Edits to an antibody Fv designed against ribonuclease E inhibitor RraB

Target, RraB from Nocardioides (possibly a single domain): MKLLRRRRHVRTGNPVDDDLLARIQAKADLHQPRHWTHYLYVADESTARAAADEVLSDGWDLDRVEPVQGSRGWVVVAEQHDAVLSPDRVAAARRFFESLADRCRGGDYGGWQTEV

Starting Fv, heavy (HC) and light (LC) variable domains: VH: EVQLQESGPSLVKPSQTLSLTCSVTGDSVDKYYSSWIRKFPGNKLEYMGYINNNGELYYHPSLKSRISITRDTSKNQYYLQLNSVTTEDTATYYCASGHREVWGAGTTVTVSS VL: DIVLTQSPATLSVTPGDSVSLSCRASQSVTHFLHWYQQKSHESPRLLIKYVRKLISGIPSRFSGSGSGTDFTLSINSVETEDFGMYFCQQDKDNPLTFGGGTKLEIK

Predicted complex (target, then binder):
């Protein structure tokens, strides 16, 4: 007798990340490498550039550092091109970016995305 | 895809104002940095300035008293104005958008009597 | 002003050679260093941003390295289309500055 099971949830322990992973997994194979993008918001240019240096030093690529349109804040956009989005990797990235945001003036980790 | 096109005079007399237009197609002019860069005879490049996505300006200090960069989002264009030109302003002028990933073809401006 | 010194001024090579182009900054630019190519009668083209980020569409034979004050653009197995001028540029501090360039030419 063959049992069919559906897995709808991937667990990181963070409800926002778990929900996003589950929605992506419904449309894509998360075991395949993919483009992975992270958004870090900070108060000003000098803070953004210092954060960008730390992002690069931690082994992320840097896509851009720019002002947020219609805001005084700045965004640092970090990326990896061949990432496998396991729960452990997502949790580790969140810890890194949230820690960095906590050390930045006006810092806020805006989360991540990948193309489906 | 984003494309940039410079337009304006190819000949300007000393003491006049050089005015150039960069027309942007394929994306909004205020989405990225909008820059002006020039290349002098002898292959020297100078970053003249930009207007960023929030409208904030940067000008090269040597040009600050006579340069203006503006944009018009309704026309999807941005502009260079350089006052009181001399023969030393003879150069090829480029517009560039984004993180300098897209460049116009350039326009050669000669300053001569 | 941050002065970017590129060396050598001219590099003569045969297609298939691997080469390294140097850019040295008079003070640290951390990672805010970018590389451009300009071929004769063409607009400059951004090759690499933030030291090592290869721009989409640029061949993988190009790579960048360095930090702080010493930077290198490497071309593994030069092709005939690669001959031209190469410039480094910094946007760490105002004024934004370019290096004087390296001419890569056929031997």
């Amino acid at each position: 007798m063959k049992l069919l099971r559906r897995r709808r949830h991937v667990r990181t322990g963070n409800p926002v990340d778990d929900d996003l992973l589950a929605r992506i997994q419904a449309k894509a194979d998360l075991h395949q490498p993919r483009h992975w993008t992270h958004y870090l918001y900070v108060a000003d240019e000098s803070t953004a550039r210092a954060a960008a240096d730390e992002v690069l030093s931690d082994g992320w690529d840097l896509d851009r550092v720019e002002p947020v349109q219609g805001s005084r804040g700045w965004v640092v956009v970090a990326e990896q091109h061949d990432a496998v989005l396991s729960p452990d990797r997502v949790a580790a990235a969140r810890r890194f970016f949230e820690s960095l945001a906590d050390r930045c003036r006006g810092g806020d980790y805006g989360g991540w995305q990948t193309e489906v | 895809e984003v494309q940039l096109q410079e337009s304006g005079p190819s000949l300007v007399k000393p003491s006049q104002t050089l005015s150039l237009t960069c027309s942007v197609t394929g994306d909004s002019v205020d989405k990225y940095y909008s820059s002006w860069i020039r290349k002098f005879p002898g292959n020297k490049l100078e970053y003249m300035g930009y207007i960023n996505n929030n409208g904030e300006l940067y000008y090269h200090p040597s040009l600050k008293s006579r340069i203006s960069i503006t944009r018009d989002t309704s026309k999807n264009q941005y502009y260079l104005q350089l006052n009181s030109v001399t023969t030393e302003d003879t150069a090829t002028y480029y517009c560039a958008s984004g993180h300098r990933e897209v460049w116009g073809a350039g326009t050669t401006v000669t300053v001569s009597s | 002003d941050i002065v970017l010194t590129q060396s050598p001024a001219t590099l003569s090579v045969t297609p298939g050679d691997s080469v390294s182009l140097s850019c040295r900054a008079s003070q640290s630019v951390t990672h805010f260093l970018h590389w451009y190519q300009q071929k004769s009668h063409e607009s400059p083209r951004l090759l690499i941003k933030y030291v090592r980020k290869l721009i989409s569409g640029i061949p993988s034979r190009f790579s960048g390295s360095g930090s702080g004050t010493d930077f290198t653009l490497s071309i593994n197995s030069v092709e005939t289309e690669d001959f031209g001028m190469y410039f480094c540029q910094q946007d760490k501090d105002n004024p934004l500055t370019f290096g004087g360039g390296t001419k890569l030419e056929i031997k």

The site comprised a helical stretch of the target (Glu45 to Ser57), an acid-rich strand (Asp61 to Pro67), the flanking loops and Trp74. At the start, the LC faced the helix and the beginning of the strand, while the HC met Pro67 and the loop beyond it. Residues are numbered sequentially along each chain, not by an antibody scheme.

All structures and outcomes were computed, and no binding was measured. Each candidate was made from, and compared with, the best design up to that point, called the parent.

Candidate 1. With HC Y33I, in CDR-H1, the Fv was predicted to associate with the target less readily than the parent. Tyr33 had rested against target Pro67, a common pairing of aromatic and proline rings. Isoleucine is shorter and may not have reached as far, although the variant could not be placed reliably on the target.

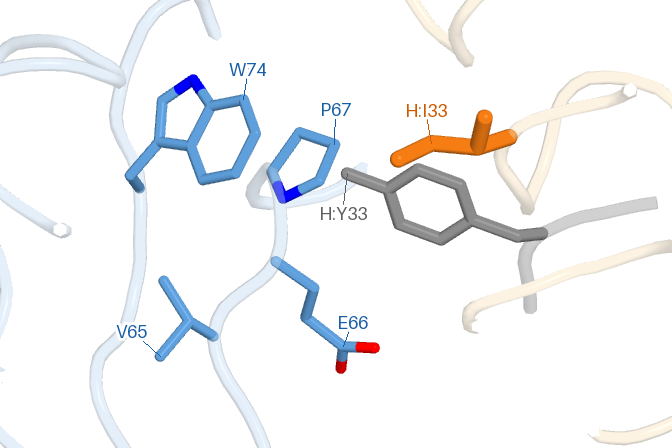
HC Y33I near target Glu66 and Pro67, with the old side chain gray, the new one orange and target residues blue. The close-ups each come from a single predicted structure, whose polar contacts are dashed; the text goes by what most predictions agree on, which may be fewer bonds.

Candidate 2. HC Y33V left the Fv a weaker predicted binder. Valine is smaller still than isoleucine, and again no dependable bound structure emerged. Hydrophobic character alone did not appear to replace the ring against target Pro67 in this parent.

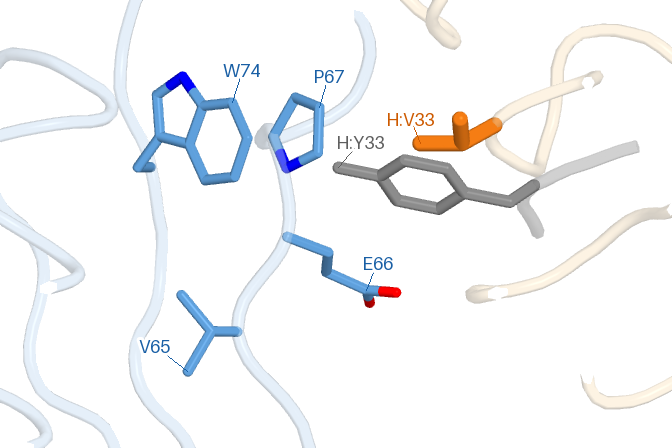
HC Y33V beside target Val65, Glu66, Pro67 and Trp74.

Candidate 3. The modelled interaction suffered with HC N53G, in CDR-H2. Asn53 had both packed against target Pro67 and hydrogen-bonded to its backbone. Glycine has no side chain for either role and can loosen a loop, which may explain the result; the variant's binding mode was uncertain.

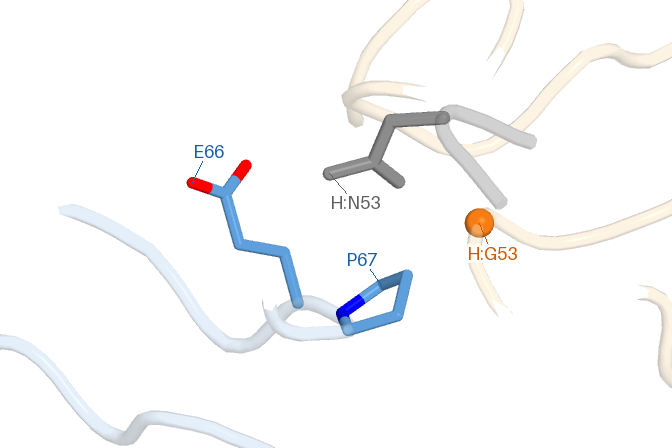
HC N53G with target Glu66 and Pro67.

Candidate 4. Carrying HC K31R and Y33F (CDR-H1) and LC D91L (CDR-L3), the Fv was expected to associate less readily than the parent. HC Lys31 had only grazed target Gln69, HC Tyr33 had lain against Pro67, and the backbone of LC Asp91 had hydrogen-bonded to Arg49. Both HC edits were conservative, whereas the LC edit removed a charge. The complex was poorly defined, and no single edit could be blamed.

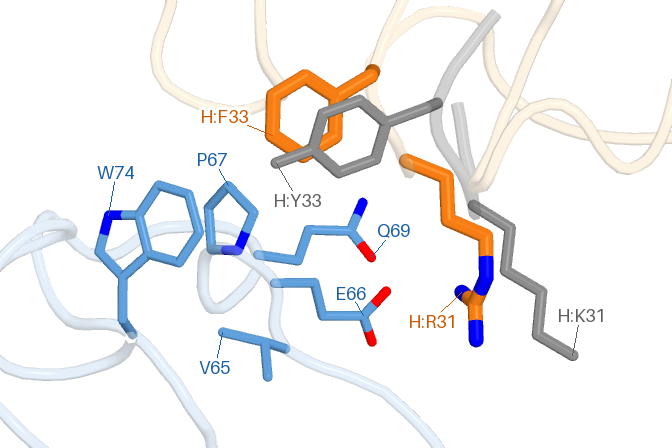
HC Y33F and K31R near target Glu66, Pro67 and Gln69.

Candidate 5. HC H99S, in CDR-H3, left the Fv about as good a binder in the prediction, and the parent was retained. His99 had only brushed target Arg64, Val65 and Glu66, so a smaller polar residue may have had little to lose. The variant's position on the target was unreliable, however, which weakened that reading.

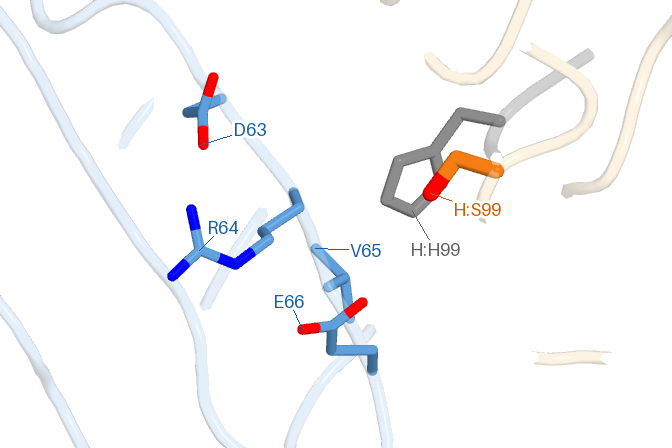
HC H99S alongside target Asp63 to Glu66.

Candidate 6. The computed interaction was essentially unaffected by LC R52F, in CDR-L2, and the edit was not kept. Arg52 had donated a hydrogen bond to the backbone of target Trp60, whereas phenylalanine formed no persistent contact. That one bond apparently counted for little in this parent.

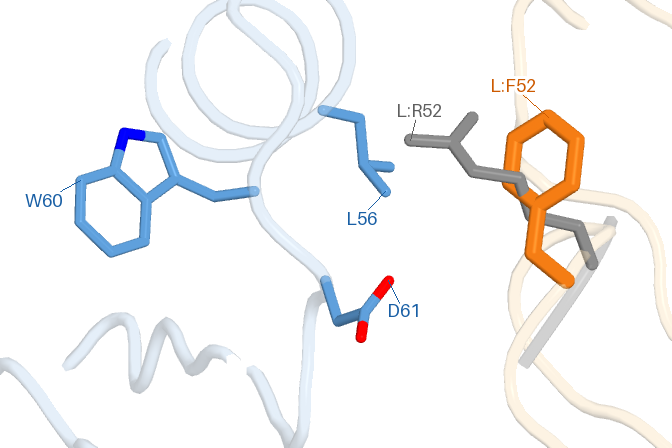
LC R52F near target Leu56, Trp60 and Asp61.

Candidate 7. LC T30L and F32R (CDR-L1), together with LC Y50L (CDR-L2), gave a variant predicted to associate less readily. Thr30 had hydrogen-bonded to target Asp53, Phe32 had packed against Arg49, and Tyr50 against Leu62 and Arg64. The edits removed a hydroxyl and two rings, and put a positive charge where it could repel target Arg49. Any of these might have mattered, but no trustworthy structure was obtained.

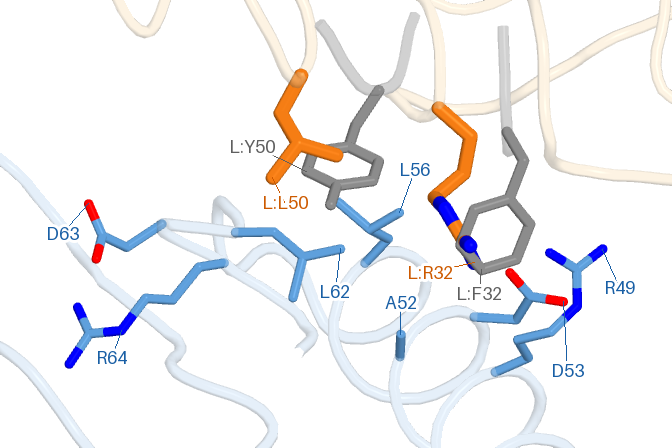
LC F32R and Y50L with target Arg49, Asp53, Leu62 and Arg64.

Candidate 8. LC H31Y (CDR-L1), K49D (framework) and R52L (CDR-L2) together left a weaker predicted binder. His31 had hydrogen-bonded to target Asp53 and touched Leu56, while Lys49 and Arg52 had bonded to the backbones of target Asp63 and Trp60. Removing two positive charges and adding a negative one probably suited the acidic strand poorly. The edits were not separated, and the binding mode was unresolved.

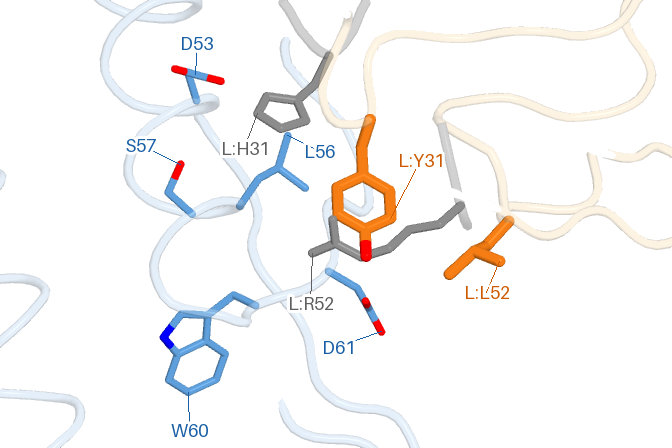
LC H31Y and R52L near target Asp53, Leu56, Trp60 and Asp61.

Candidate 9. The predicted interaction suffered with LC D91Y. Asp91 had bonded to target Arg49 through its backbone, which tyrosine also has, so that contact did not explain the result. Added bulk or the loss of a negative charge near the arginine was a possible cause, but the variant was not docked with confidence.

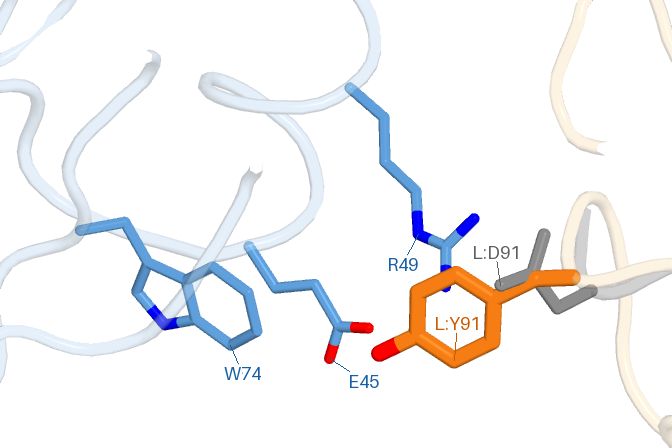
LC D91Y with target Glu45, Arg49 and Trp74.

Candidate 10. The LC Y50I variant was computed to associate less readily than the parent. Tyr50 had lain across target Leu62 and Arg64. A short, branched side chain would presumably cover that stretch of strand less well than a flat ring, although no reliable complex was available to show this.

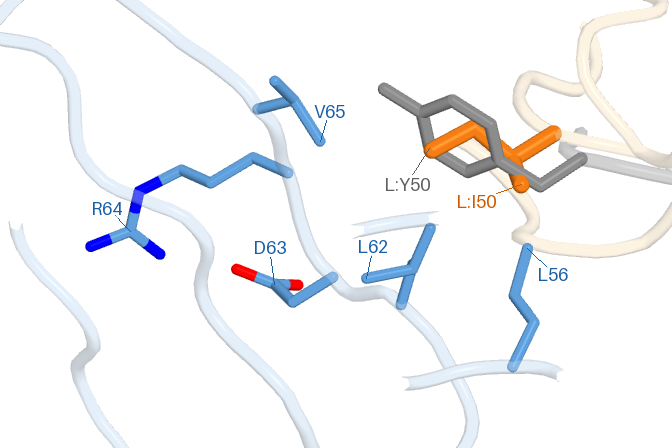
LC Y50I beside target Leu56, Leu62 and Arg64.

Candidate 11. HC N53Q left the Fv a far stronger predicted binder and became the parent. Gln53 still packed against target Pro67, but exchanged the hydrogen bond to its backbone for one to Glu66. The extra methylene probably brought the amide within reach of that acid. Target Glu66 also gained packing from HC Tyr33 and a hydrogen bond from HC His99, and LC Lys53 packed against target Glu79, suggesting that the interface had settled more broadly.

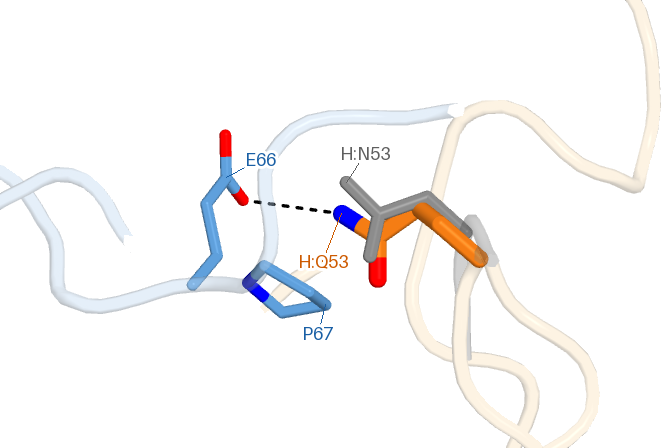
HC N53Q with target Glu66 and Pro67.

Candidate 12. The modelled interaction suffered greatly with LC R52L. In the new parent, Arg52 had hydrogen-bonded to the backbones of target Leu56 and Trp60 and formed a salt bridge with Asp61. Leucine made no lasting contact. The bond from LC His31 to target Asp53 also disappeared, as did packing of LC Lys49 on Asp63 and LC Lys53 on Glu79. The contrast with candidate 6 may reflect the larger role the arginine had acquired, though the replacements also differed.

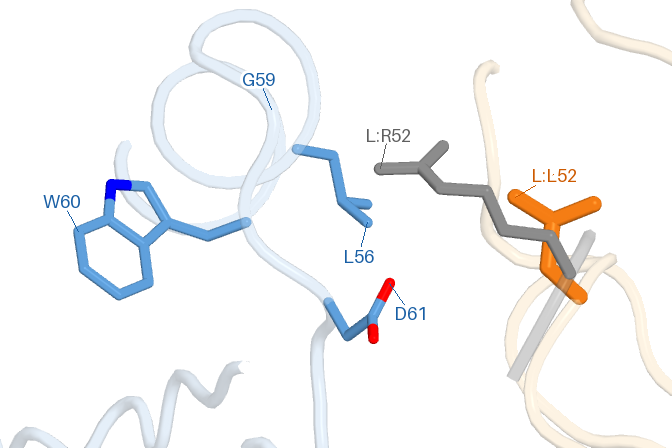
LC R52L near target Leu56, Gly59, Trp60 and Asp61.

Candidate 13. HC Y33V, now alongside HC Gln53, was predicted to make the Fv associate less readily. Tyr33 had covered target Glu66 and Pro67, whereas valine held no stable contact, consistent with insufficient reach. HC Asn52 also lost its packing on target Pro67, and HC His99 its packing on Arg64.

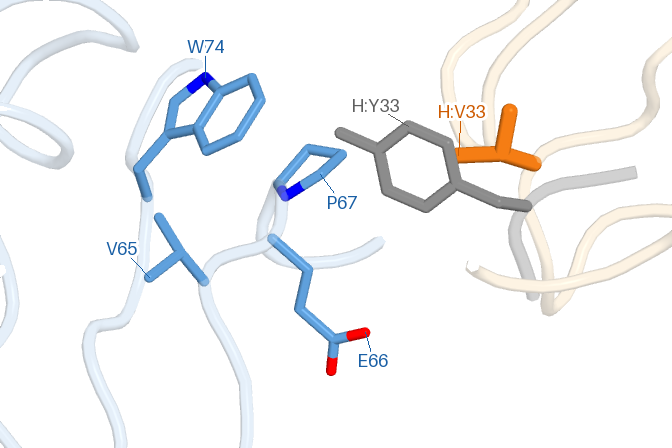
HC Y33V with target Val65, Glu66, Pro67 and Trp74.

Candidate 14. LC K53Q, in CDR-L2, left the Fv a stronger predicted binder and was carried forward. Lys53 had formed salt bridges with target Asp63 and Glu79. Gln53 instead packed against Asp61 and Leu62 and hydrogen-bonded to the Leu62 backbone. Exposed salt bridges often contribute little, and a close fit to the strand may have been worth more. The gain came despite lost contacts between HC His99 and target Arg64, LC Lys49 and Asp63, and LC Arg52 and Leu56.

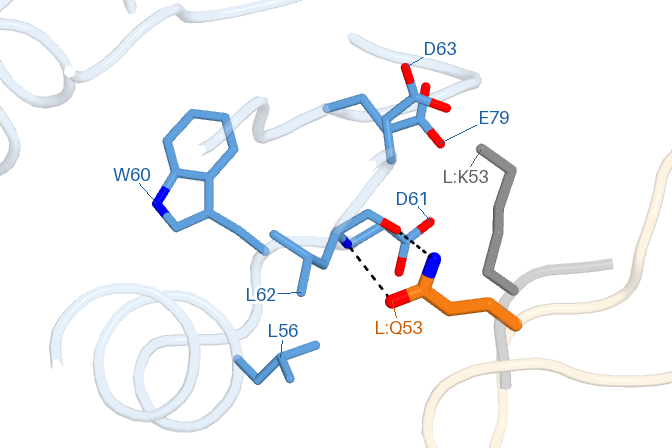
LC K53Q among target Asp61, Leu62, Asp63 and Glu79.

Candidate 15. The computed interaction suffered with LC H31L. His31 had hydrogen-bonded to target Asp53 and packed against Leu56 and Ser57; leucine kept only the Leu56 contact. This partly polar patch of helix seemed to suit the imidazole better. New packing of HC Gln53 on target Gln69 and a salt bridge from LC Lys92 to target Asp53 did not compensate.

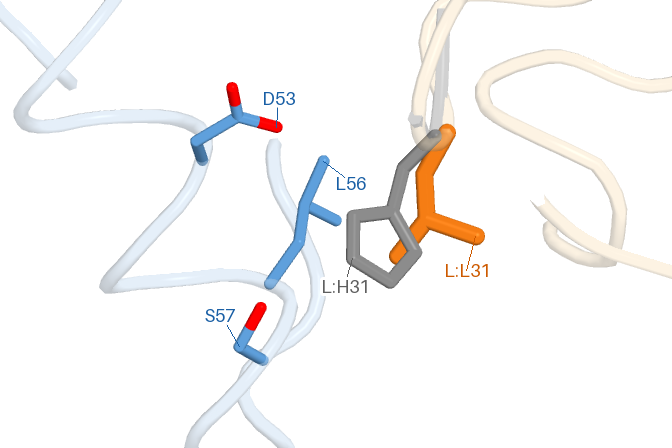
LC H31L with target Asp53, Leu56 and Ser57.

Candidate 16. The LC N94L variant, edited in CDR-L3, was expected to associate about as readily as the parent, which was retained. Neither asparagine nor leucine engaged the target consistently, so the added hydrophobic surface presumably had nothing to bury against. HC Gln53 gained packing on target Gln69 without evident benefit.

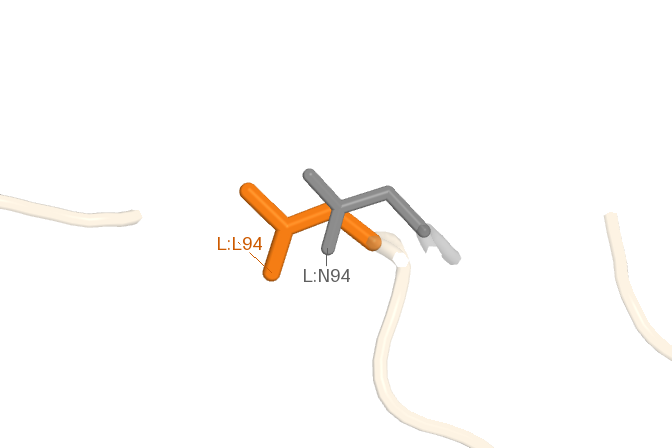
LC N94L, with no target residue close enough to be drawn.

Candidate 17. HC D30K (CDR-H1), HC Y50L (CDR-H2) and LC Y50G together left a far weaker predicted binder. The backbone of HC Asp30 had bonded to target Gln69, HC Tyr50 had scarcely reached Glu45, and LC Tyr50 had packed against Leu56 and Leu62. Stripping the ring from those leucines was a plausible cause, in line with candidate 10. The edit was not isolated, however, and the variant had no well-defined placement.

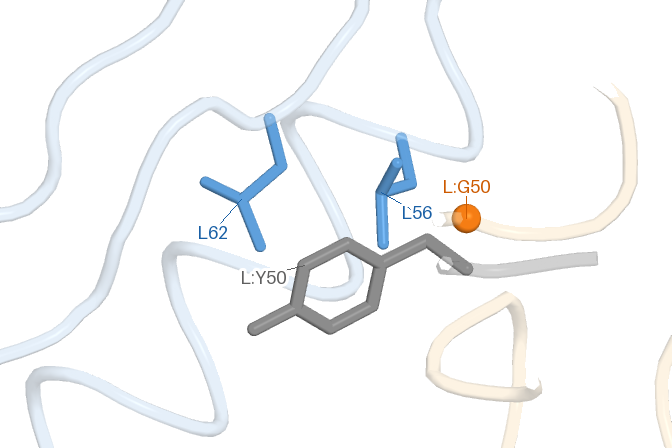
LC Y50G near target Leu56 and Leu62, with the variant laid onto the parent's pose.

Candidate 18. The predicted interaction benefited from HC Y33I, HC E56K (CDR-H2) and LC F32W, and all three were kept. HC Glu56 had only skirted target Trp74, whereas Lys56 formed a salt bridge with Glu45. LC Phe32 had packed against target Arg49 alone; the larger Trp32 covered Arg49, Ala52 and Asp53 and hydrogen-bonded to Asp53. HC Ile33 gave up the tyrosine's contacts with target Glu66 and Pro67. Elsewhere, HC Asn54 replaced Asn52 against target Pro67 but lost a bond to the Gly70 backbone. LC Lys92 gained a salt bridge with target Asp53, while LC Thr30 stopped packing against it. Since Y33I alone had been unfavorable in the starting design, the other two edits may have outweighed its cost, but neither was tested singly.

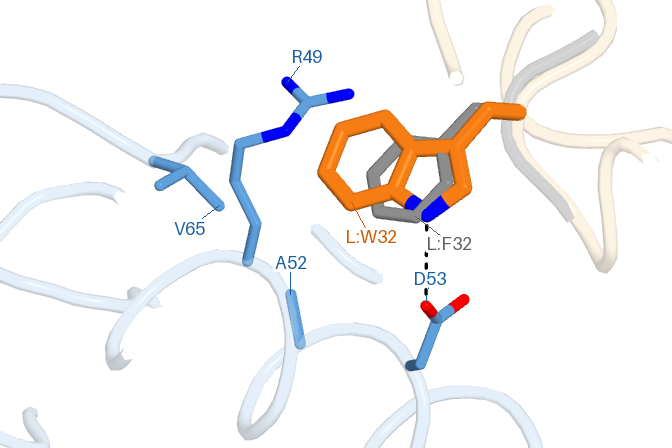
LC F32W with target Arg49, Ala52, Asp53 and Val65.

Candidate 18 was the best design overall. It carried HC Y33I, N53Q and E56K and LC F32W and K53Q, and was predicted to bind far better than the starting Fv, with a confidently modelled interface.

Final Fv: VH: EVQLQESGPSLVKPSQTLSLTCSVTGDSVDKYISSWIRKFPGNKLEYMGYINQNGKLYYHPSLKSRISITRDTSKNQYYLQLNSVTTEDTATYYCASGHREVWGAGTTVTVSS VL: DIVLTQSPATLSVTPGDSVSLSCRASQSVTHWLHWYQQKSHESPRLLIKYVRQLISGIPSRFSGSGSGTDFTLSINSVETEDFGMYFCQQDKDNPLTFGGGTKLEIK

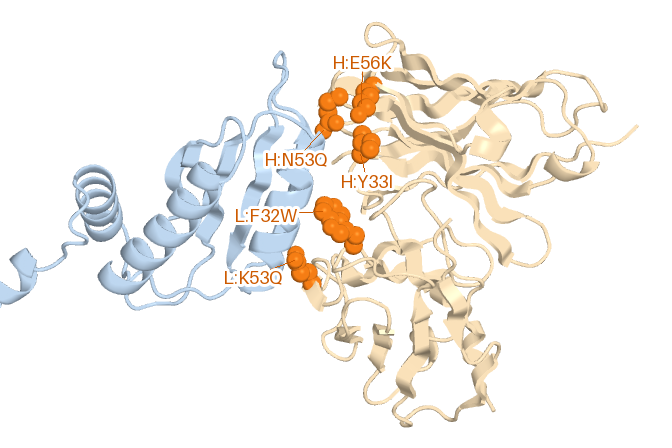
The final complex, with the target pale blue, the Fv pale orange and side chains that differ from the start shown as orange spheres.

Along the target's strand, the predictions favored well-placed amides. Glutamine at HC 53 bonded to target Glu66 while covering Pro67, and glutamine at LC 53 fitted against Asp61 and the Leu62 backbone. They also favored arginine at LC 52, spanning the target's Trp60 backbone and Asp61, and tyrosine at LC 50, over Leu56 and Leu62. LC Lys49 paired with target Asp63, and HC Asn54 held Pro67 and the Ser71 backbone.

On the helix, the favored design offered rings and hydrogen-bond donors. LC His31 lay against target Leu56 and Ser57, LC Thr30, Trp32 and Lys92 converged on Asp53, and the backbones of LC Asp91 and Lys92 engaged Arg49. Tryptophan at LC 32 and lysine at HC 56, opposite target Glu45, were supported only as part of a combination.

The predictions argued against aliphatic replacements at LC 31, 50 and 52, glycine at HC 53 and tyrosine at LC 91. Tyrosine was preferred at HC 33 whenever that position was edited alone, despite the final isoleucine. Positive charge facing the target's acids was not always favored, as LC 53 showed, and added hydrophobicity away from the target, at LC 94, brought no predicted gain.